Student: The target is an archaeal macro domain-containing protein: MGDVLVERLSPSVDVDSIIIPINSTGHILIPDFYRYLDKSIKDLLTTFIESFRGELPAGYILEIKGLKSLKARAIYYVTISKEVNPTTYNIDDLRLYYRNTIRRARGSGMHSIALAPPFTNSKSALESIIRALIKEVRPHVDFFDKVYLLYYSALVRDLIMSNLELLKPL

The starting nanobody, numbered sequentially like the target, is: QVQLQESGGGLVQAGGSLRLSCAGSGRSLSLYPIAWFRQAPGKEREFVSSIASNIDATVYRDSVKGRFTIARDNAANAVYLQMNSLKPEDTAVYYCAAYDASLKKFYWGQGTQVTVSS

Predicted starting complex, target first:
Amino acid sequence: MGDVLVERLSPSVDVDSIIIPINSTGHILIPDFYRYLDKSIKDLLTTFIESFRGELPAGYILEIKGLKSLKARAIYYVTISKEVNPTTYNIDDLRLYYRNTIRRARGSGMHSIALAPPFTNSKSALESIIRALIKEVRPHVDFFDKVYLLYYSALVRDLIMSNLELLKPL
Amino acid sequence: QVQLQESGGGLVQAGGSLRLSCAGSGRSLSLYPIAWFRQAPGKEREFVSSIASNIDATVYRDSVKGRFTIARDNAANAVYLQMNSLKPEDTAVYYCAAYDASLKKFYWGQGTQVTVSS
Repeated sequence: MGDVLVERLSPSVDVDSIIIPINSTGHILIPDFYRYLDKSIKDLLTTFIESFRGELPAGYILEIKGLKSLKARAIYYVTISKEVNPTTYNIDDLRLYYRNTIRRARGSGMHSIALAPPFTNSKSALESIIRALIKEVRPHVDFFDKVYLLYYSALVRDLIMSNLELLKPL
Repeated sequence: QVQLQESGGGLVQAGGSLRLSCAGSGRSLSLYPIAWFRQAPGKEREFVSSIASNIDATVYRDSVKGRFTIARDNAANAVYLQMNSLKPEDTAVYYCAAYDASLKKFYWGQGTQVTVSS
């Protein structure tokens, strides 16, 4: 696990891009991430969604650069659900959306990324999500200088830690 | 109410550059996210780029990333769109708009024509 790091989500995460899941109307699917954003960033996201008549297509990737209150140089918002508070996710779709977002970051010349699993109340769904994200990171670990797997709760941290073997070479 | 006036459009050969200006009056543009949209004949108005209120955070439509740059000049009460490496598909009327989040509404300028010849 050379350059894959497990860290608490915070404004101090120092990466080229932080990947943040949203729903189609711009609800951030990570607990507490909204609190780290200044009003100007929140309004910019809202402004963009209104340009799509209030709804983004599934899998849409929105890049915001020029952040002030975060150490990350960019946010990559990825649209993963139509629901405001999804209980479960289609794992194949989730993998595709994160895969495309990681590829976008790589193709944009980024050498460090951070990602967190979308929130759910279901522990079994959360573990499936975490395993899916680790599998999508695995092909890219030698490209990036650093990859952060972010947690926002002890449950998320423990599930990430217990599934790190998925990063082993095939 | 904030009022917006675009300028700087014109005719340019493919590969050329133009700089559009969005001048604000009535209110400071720093109070709003400012967006550029464009509309080609017979097509829906589409998002091009936006800049956050009061800071330099930006968003770009994928097809213009690396070619277009949006910037804010609060002293001039203006927002600019620098358009480089122009292509015929960039031909459109370009509008700037200020977004009022409390009303969920854009205030629109009149537009400026950009024509890119092949």

All structures and outcomes here come from computational prediction, not measurement.

Which binds more strongly, the starting nanobody or a design with Pro33Leu and Asn54Tyr?

Tutor: The edited one is predicted to be stronger and becomes the working design. In CDR1, Leu33 keeps proline's contacts with target Asp43 and Thr47 and adds Leu44, plausibly a useful hydrophobic pairing. Tyr54 in CDR2 finds no stable partner. Elsewhere, binder Ile55 gains target Lys68, while a few contacts disappear, including a hydrogen bond from binder Ser53. Neither edit can be credited alone.

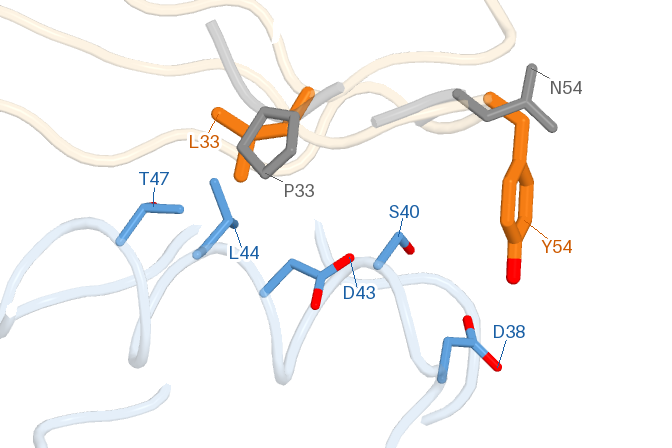
Pro33Leu and Asn54Tyr near target Ser40, Asp43, Leu44 and Thr47, with old side chains gray, new ones orange and target residues blue. Dashes in these pictures mark polar contacts in a single prediction; only those that persist from model to model count as bonds in the text.

Student: Suppose we introduce Ile51Val, Ala52Gly and Phe106Trp. Does binding drop?

Tutor: Yes, it is predicted to drop sharply. Ala52 rests against target Ser40 and Leu44, Ile51 grazes that leucine, and Phe106 in CDR3 lies against target Thr47. The variant cannot be placed reliably, so lost CDR2 packing or a crowding tryptophan are only possibilities.

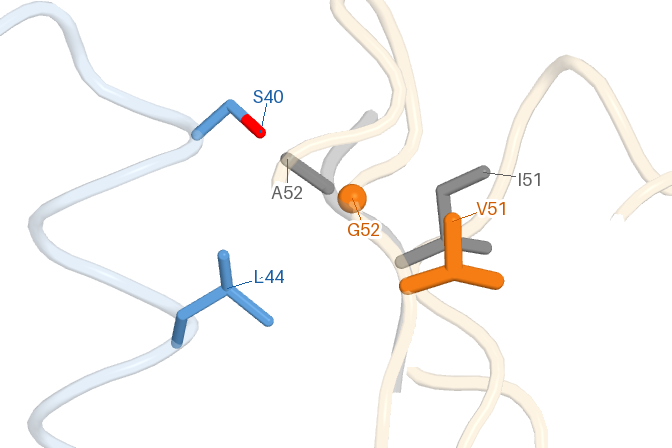
Ala52Gly and Ile51Val beside target Ser40 and Leu44.

Student: How would you rate Ser53Ala with Ala57Pro?

Tutor: Very harmful, by prediction. Ser53 lightly touches target Ser40, and Ala57 skims target Ile41, Leu44 and the stretch from Ile64 to Gly66. No dependable complex emerges. Proline might distort the backbone beside binder Thr58, which hydrogen-bonds to the backbone of target Lys65.

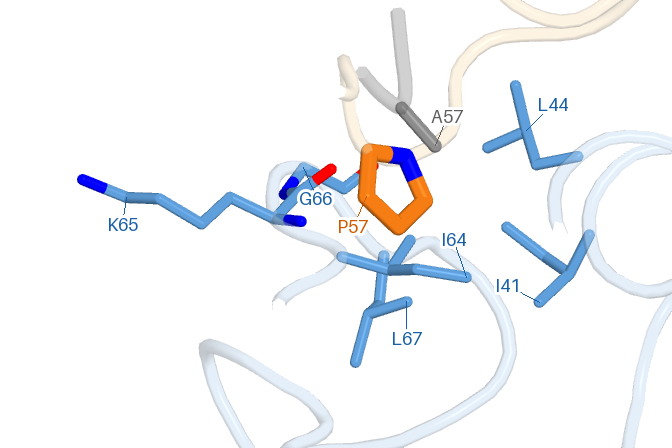
Ala57Pro, laid onto the earlier design's pose, near target Ile64, Lys65 and Gly66.

Student: Is a design with Ser53Asn, Tyr99Phe and Ala101Gly worse than the working design?

Tutor: Yes, its predicted binding is far worse. Asn53 hydrogen-bonds to target Ser40, Phe99 in CDR3 keeps target Thr47 and adds Asp43, and Gly101 loses only a faint touch on target Lys39. These contacts don't explain the decline.

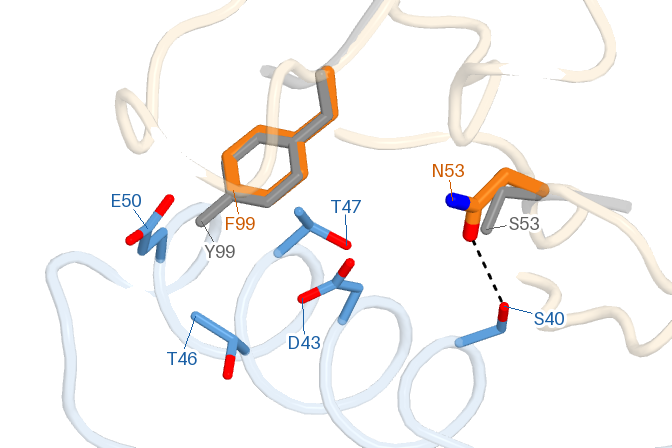
Tyr99Phe and Ser53Asn with target Ser40, Asp43 and Thr47.

Student: Does Tyr99Asn alone make the binder less sticky?

Tutor: Yes, much less sticky in the prediction. Tyr99 lies against Thr47 on the target helix, and with asparagine the binding arrangement becomes uncertain. A short polar side chain probably cannot replace the ring's broad surface.

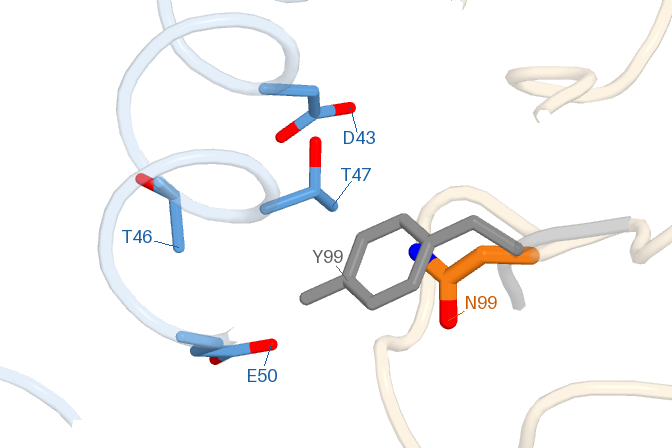
Tyr99Asn, laid onto the earlier design's pose, near target Asp43, Thr46, Thr47 and Glu50.

Student: How does a design with Leu33Ile, Tyr54Ala and Asp56Ser rank against the working design?

Tutor: The working design is predicted to bind more strongly. Ile33 still meets target Asp43, Leu44 and Thr47, Ala54 brushes target Ser40, and position 56 stays marginal. Binder Phe37 even regains target Ser51, so the contacts offer no clear cause.

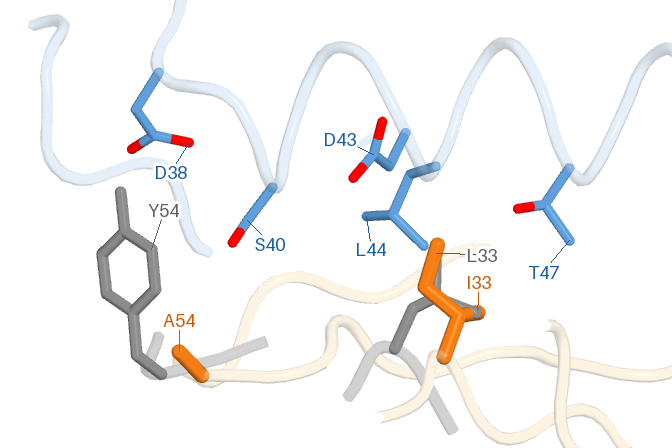
Leu33Ile and Tyr54Ala near target Ser40, Asp43, Leu44 and Thr47.

Student: Assume Leu33Gly is introduced. Is binding expected to fall?

Tutor: Yes, a steep fall is expected, with no trustworthy placement. Glycine removes the side chain covering target Asp43, Leu44 and Thr47 and makes the loop more flexible. This lone edit suggests that covering that patch of helix matters.

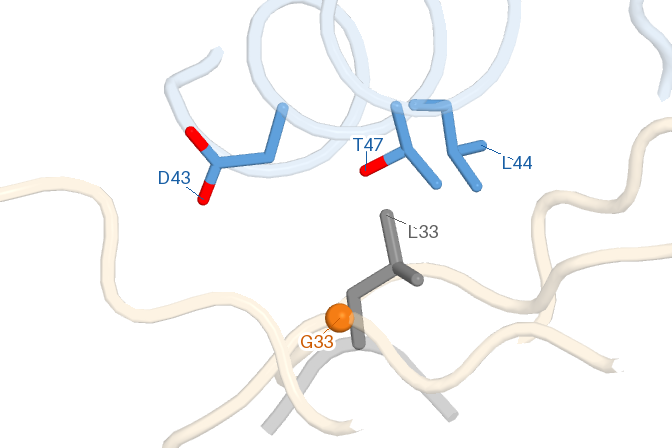
Leu33Gly opposite target Asp43, Leu44 and Thr47.

Student: What is your verdict on Ser50Arg with Ile51Thr?

Tutor: Most likely very harmful to predicted binding. Both original residues just reach target Leu44, and the variant has no reliable fit. A long, charged arginine may be hard to accommodate beside that leucine, though threonine could also unsettle CDR2.

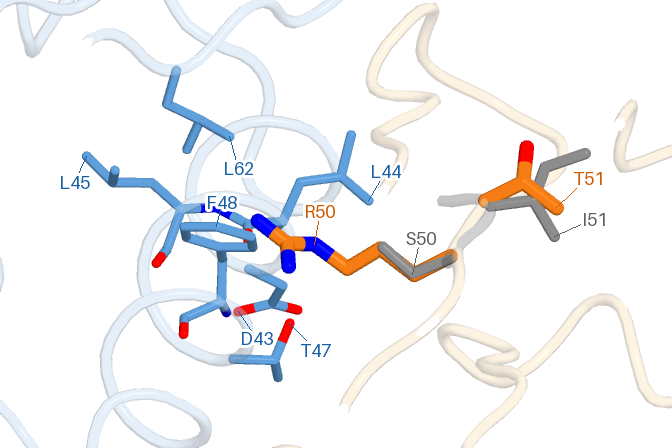
Ser50Arg and Ile51Thr, laid onto the earlier design's pose, near target Leu44, Thr47 and Phe48.

Student: Do Ile55Phe and Val59Leu make a worse binder?

Tutor: Yes, far worse as modelled. Ile55 contacts target Ser40, Ile41 and Lys68, while Val59 nestles among target Leu44, Phe48 and Ile64. Both replacements are hydrophobic but larger, so crowding is plausible, although the new structure is too uncertain to show it.

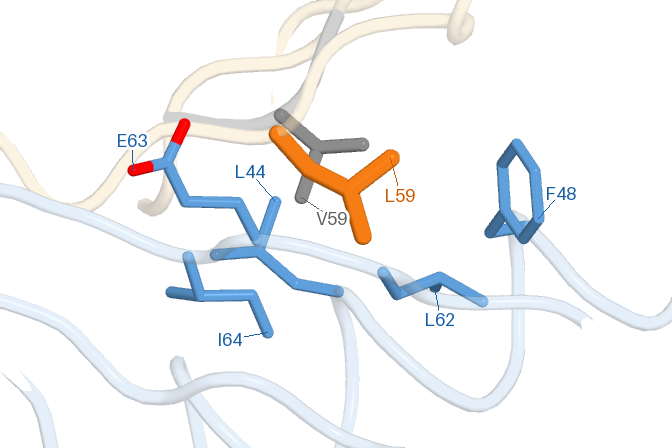
Val59Leu with target Leu44, Phe48, Leu62 and Ile64.

Student: With Leu31Ser, does the binder lose stickiness?

Tutor: No, it is predicted to become stickier, and the edit joins the working design. Neither residue at this CDR1 position holds a lasting contact with the target, so contacts don't explain the gain. An indirect effect on loop shape is possible.

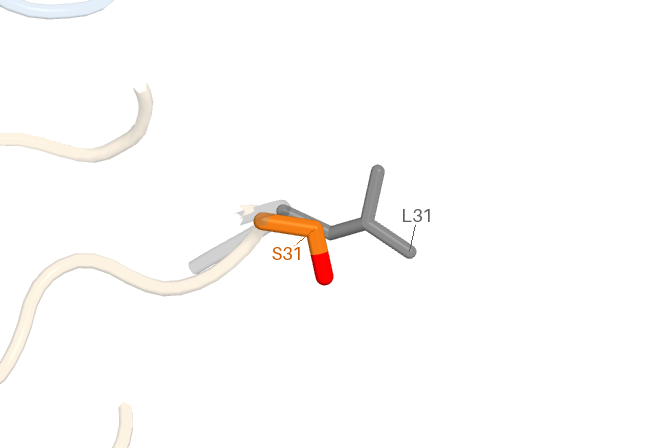
Leu31Ser, with no target residue close enough to draw.

Student: Which is stronger, the updated working design or one adding Ser50Leu and Ala57Gly?

Tutor: The working design, by a wide predicted margin. There, Ser50 grazes target Leu44 and Ala57 sits against target Gly66. The variant finds no convincing position. Leucine may need too much room, or glycine may give up a useful methyl contact.

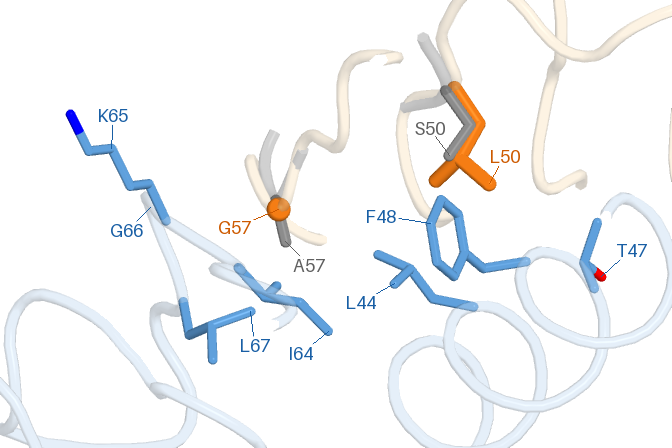
Ala57Gly and Ser50Leu near target Leu44, Phe48, Ile64 and Gly66.

Student: If Ser53Leu and Ala101Asn go in, does binding decline?

Tutor: Yes, a large decline is predicted. Ser53 hydrogen-bonds to target Ser40 in the current working design, which a leucine side chain cannot do. Ala101 only skirts target Lys39 and Asp43. The new contacts are uncertain, and either edit could be responsible.

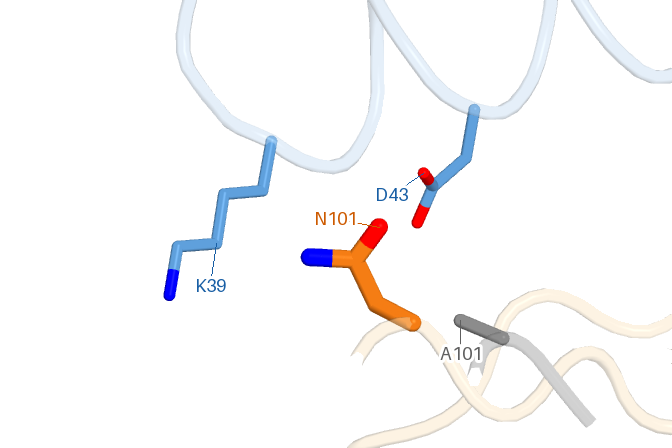
Ala101Asn beside target Lys39 and Asp43.

Student: How do you rate Leu33Met with Ser50Gln?

Tutor: As very harmful in the prediction, with no credible docking. Flexible methionine may cover target Asp43, Leu44 and Thr47 less snugly than leucine, and glutamine adds polar bulk where serine just reaches target Leu44.

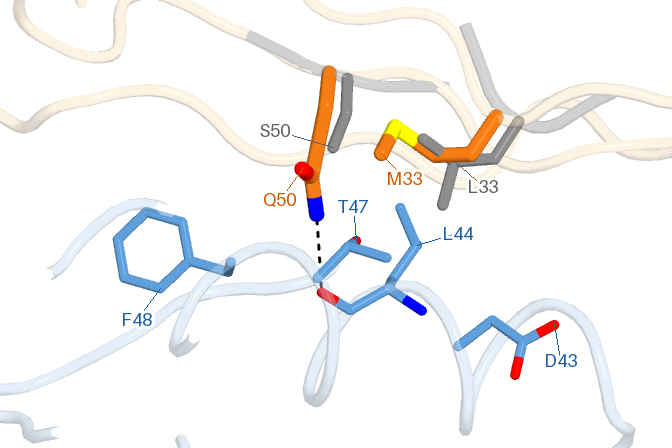
Leu33Met and Ser50Gln with target Asp43, Leu44, Thr47 and Phe48.

Student: Is binding worse with Ile51Met, Ala52Ser and Ile55Ala?

Tutor: Yes, it is computed to be much worse. Met51 still grazes target Leu44, and Ser52 retains target Ser40 and Leu44. Ala55 keeps target Lys68 but loses Ser40 and Ile41. That loss need not be the cause, since pressing serine's hydroxyl against a leucine could itself be costly.

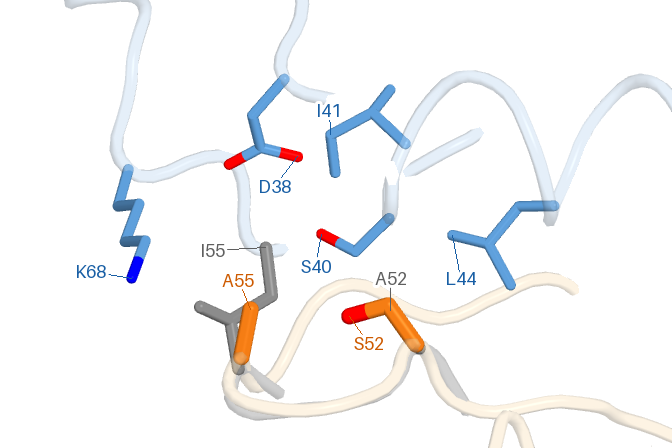
Ile55Ala and Ala52Ser near target Ser40, Ile41, Leu44 and Lys68.

Student: Would Leu33Tyr, Ser50Gly and Ser53Asp leave the binder less sticky?

Tutor: Yes, far less, according to the prediction, and its placement is unresolved. Tyrosine may be too bulky for leucine's place on the helix, glycine removes a small side chain near target Leu44, and aspartate may disrupt hydrogen bonding to target Ser40.

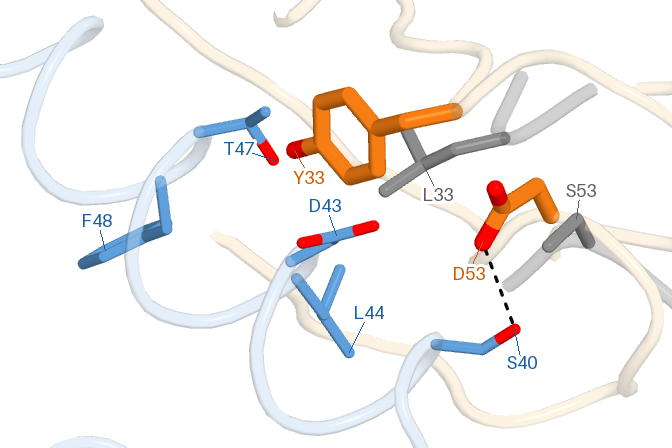
Leu33Tyr and Ser53Asp near target Ser40, Asp43, Leu44 and Thr47.

Student: Rank Ile55Gly against the working design. Which binds more strongly?

Tutor: Neither; they are predicted to be about equivalent, so the working design stays. Glycine gives up target Ser40, Ile41 and Lys68, and binder Leu33 loses target Thr47. Despite its contacts, the Ile55 side chain appears dispensable.

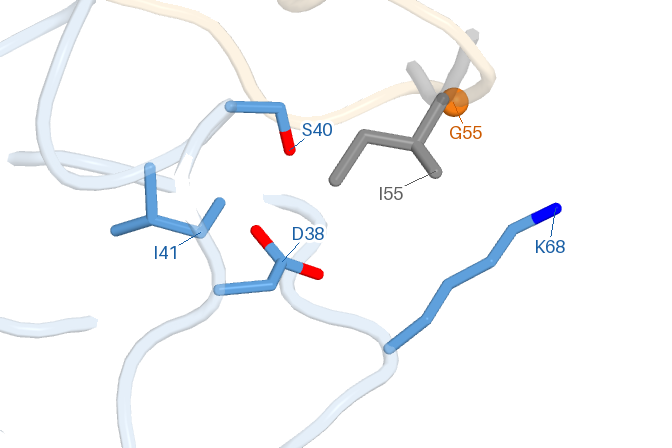
Ile55Gly with target Ser40, Ile41 and Lys68.

Student: Assume Tyr54Asp, Ile55Gly and Phe106Tyr come together. Does binding drop?

Tutor: No, it is predicted to rise, and all three edits are kept. Where Tyr54 only brushes target Ser40, Asp54 forms a hydrogen bond, despite the like charge of target Asp38 nearby. Gly55 retains just a light touch on target Lys68, and Tyr106 eases away from target Thr47. Glycine might help the loop position the aspartate, but no single edit is shown to cause the gain.

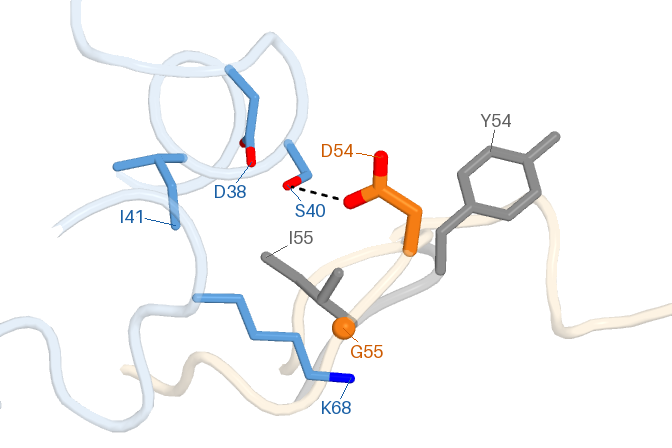
Ile55Gly and Tyr54Asp near target Asp38, Ser40, Ile41 and Lys68.

Student: Which design is best overall?

Tutor: The one carrying Leu31Ser, Pro33Leu, Asn54Asp, Ile55Gly and Phe106Tyr. It has a confidently modelled interface and far better predicted binding than the start: QVQLQESGGGLVQAGGSLRLSCAGSGRSLSSYLIAWFRQAPGKEREFVSSIASDGDATVYRDSVKGRFTIARDNAANAVYLQMNSLKPEDTAVYYCAAYDASLKKYYWGQGTQVTVSS

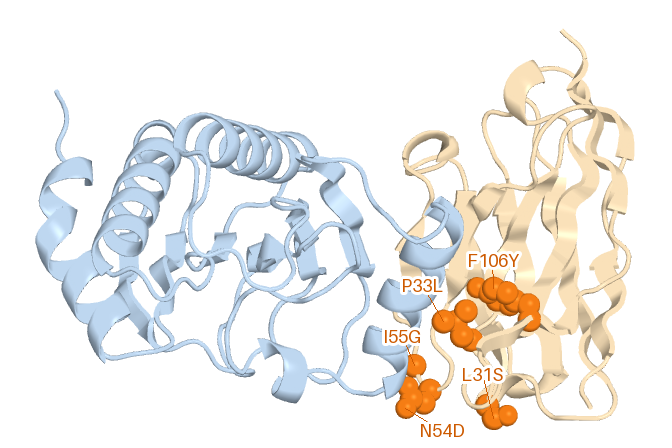
The final complex, with the target pale blue, the binder pale orange and side chains that differ from the start as orange spheres.

Student: What does this target want from a binder?

Tutor: The predictions favor closely fitted nonpolar surfaces along its helix: binder Leu33 over target Asp43, Leu44 and Thr47, binder Tyr99 on target Thr47, and the binder's small Ala52 against target Ser40 and Leu44. Binder Val59 fits among target Leu44, Phe48, Leu62 and Ile64, and framework Phe47 meets target Phe48 and Ser51.

Polar contacts surround these. Binder Asp54 hydrogen-bonds to target Ser40, and binder Thr58 pairs backbones with target Lys65. Binder Glu44, Asp62 and Lys65 form salt bridges with target Arg53, Arg104 and Glu63 respectively, though no edit tests them.

On the binder, the predictions also favor serine at 31 and tolerate glycine at 55. They most directly disfavor glycine at 33 and asparagine at 99. Designs altering Ser50, Ile51, Ala52, Ser53, Ala57, Val59 or Ala101 all fare badly too, but always with several edits at once, so keeping those residues is a precaution rather than a demonstrated need.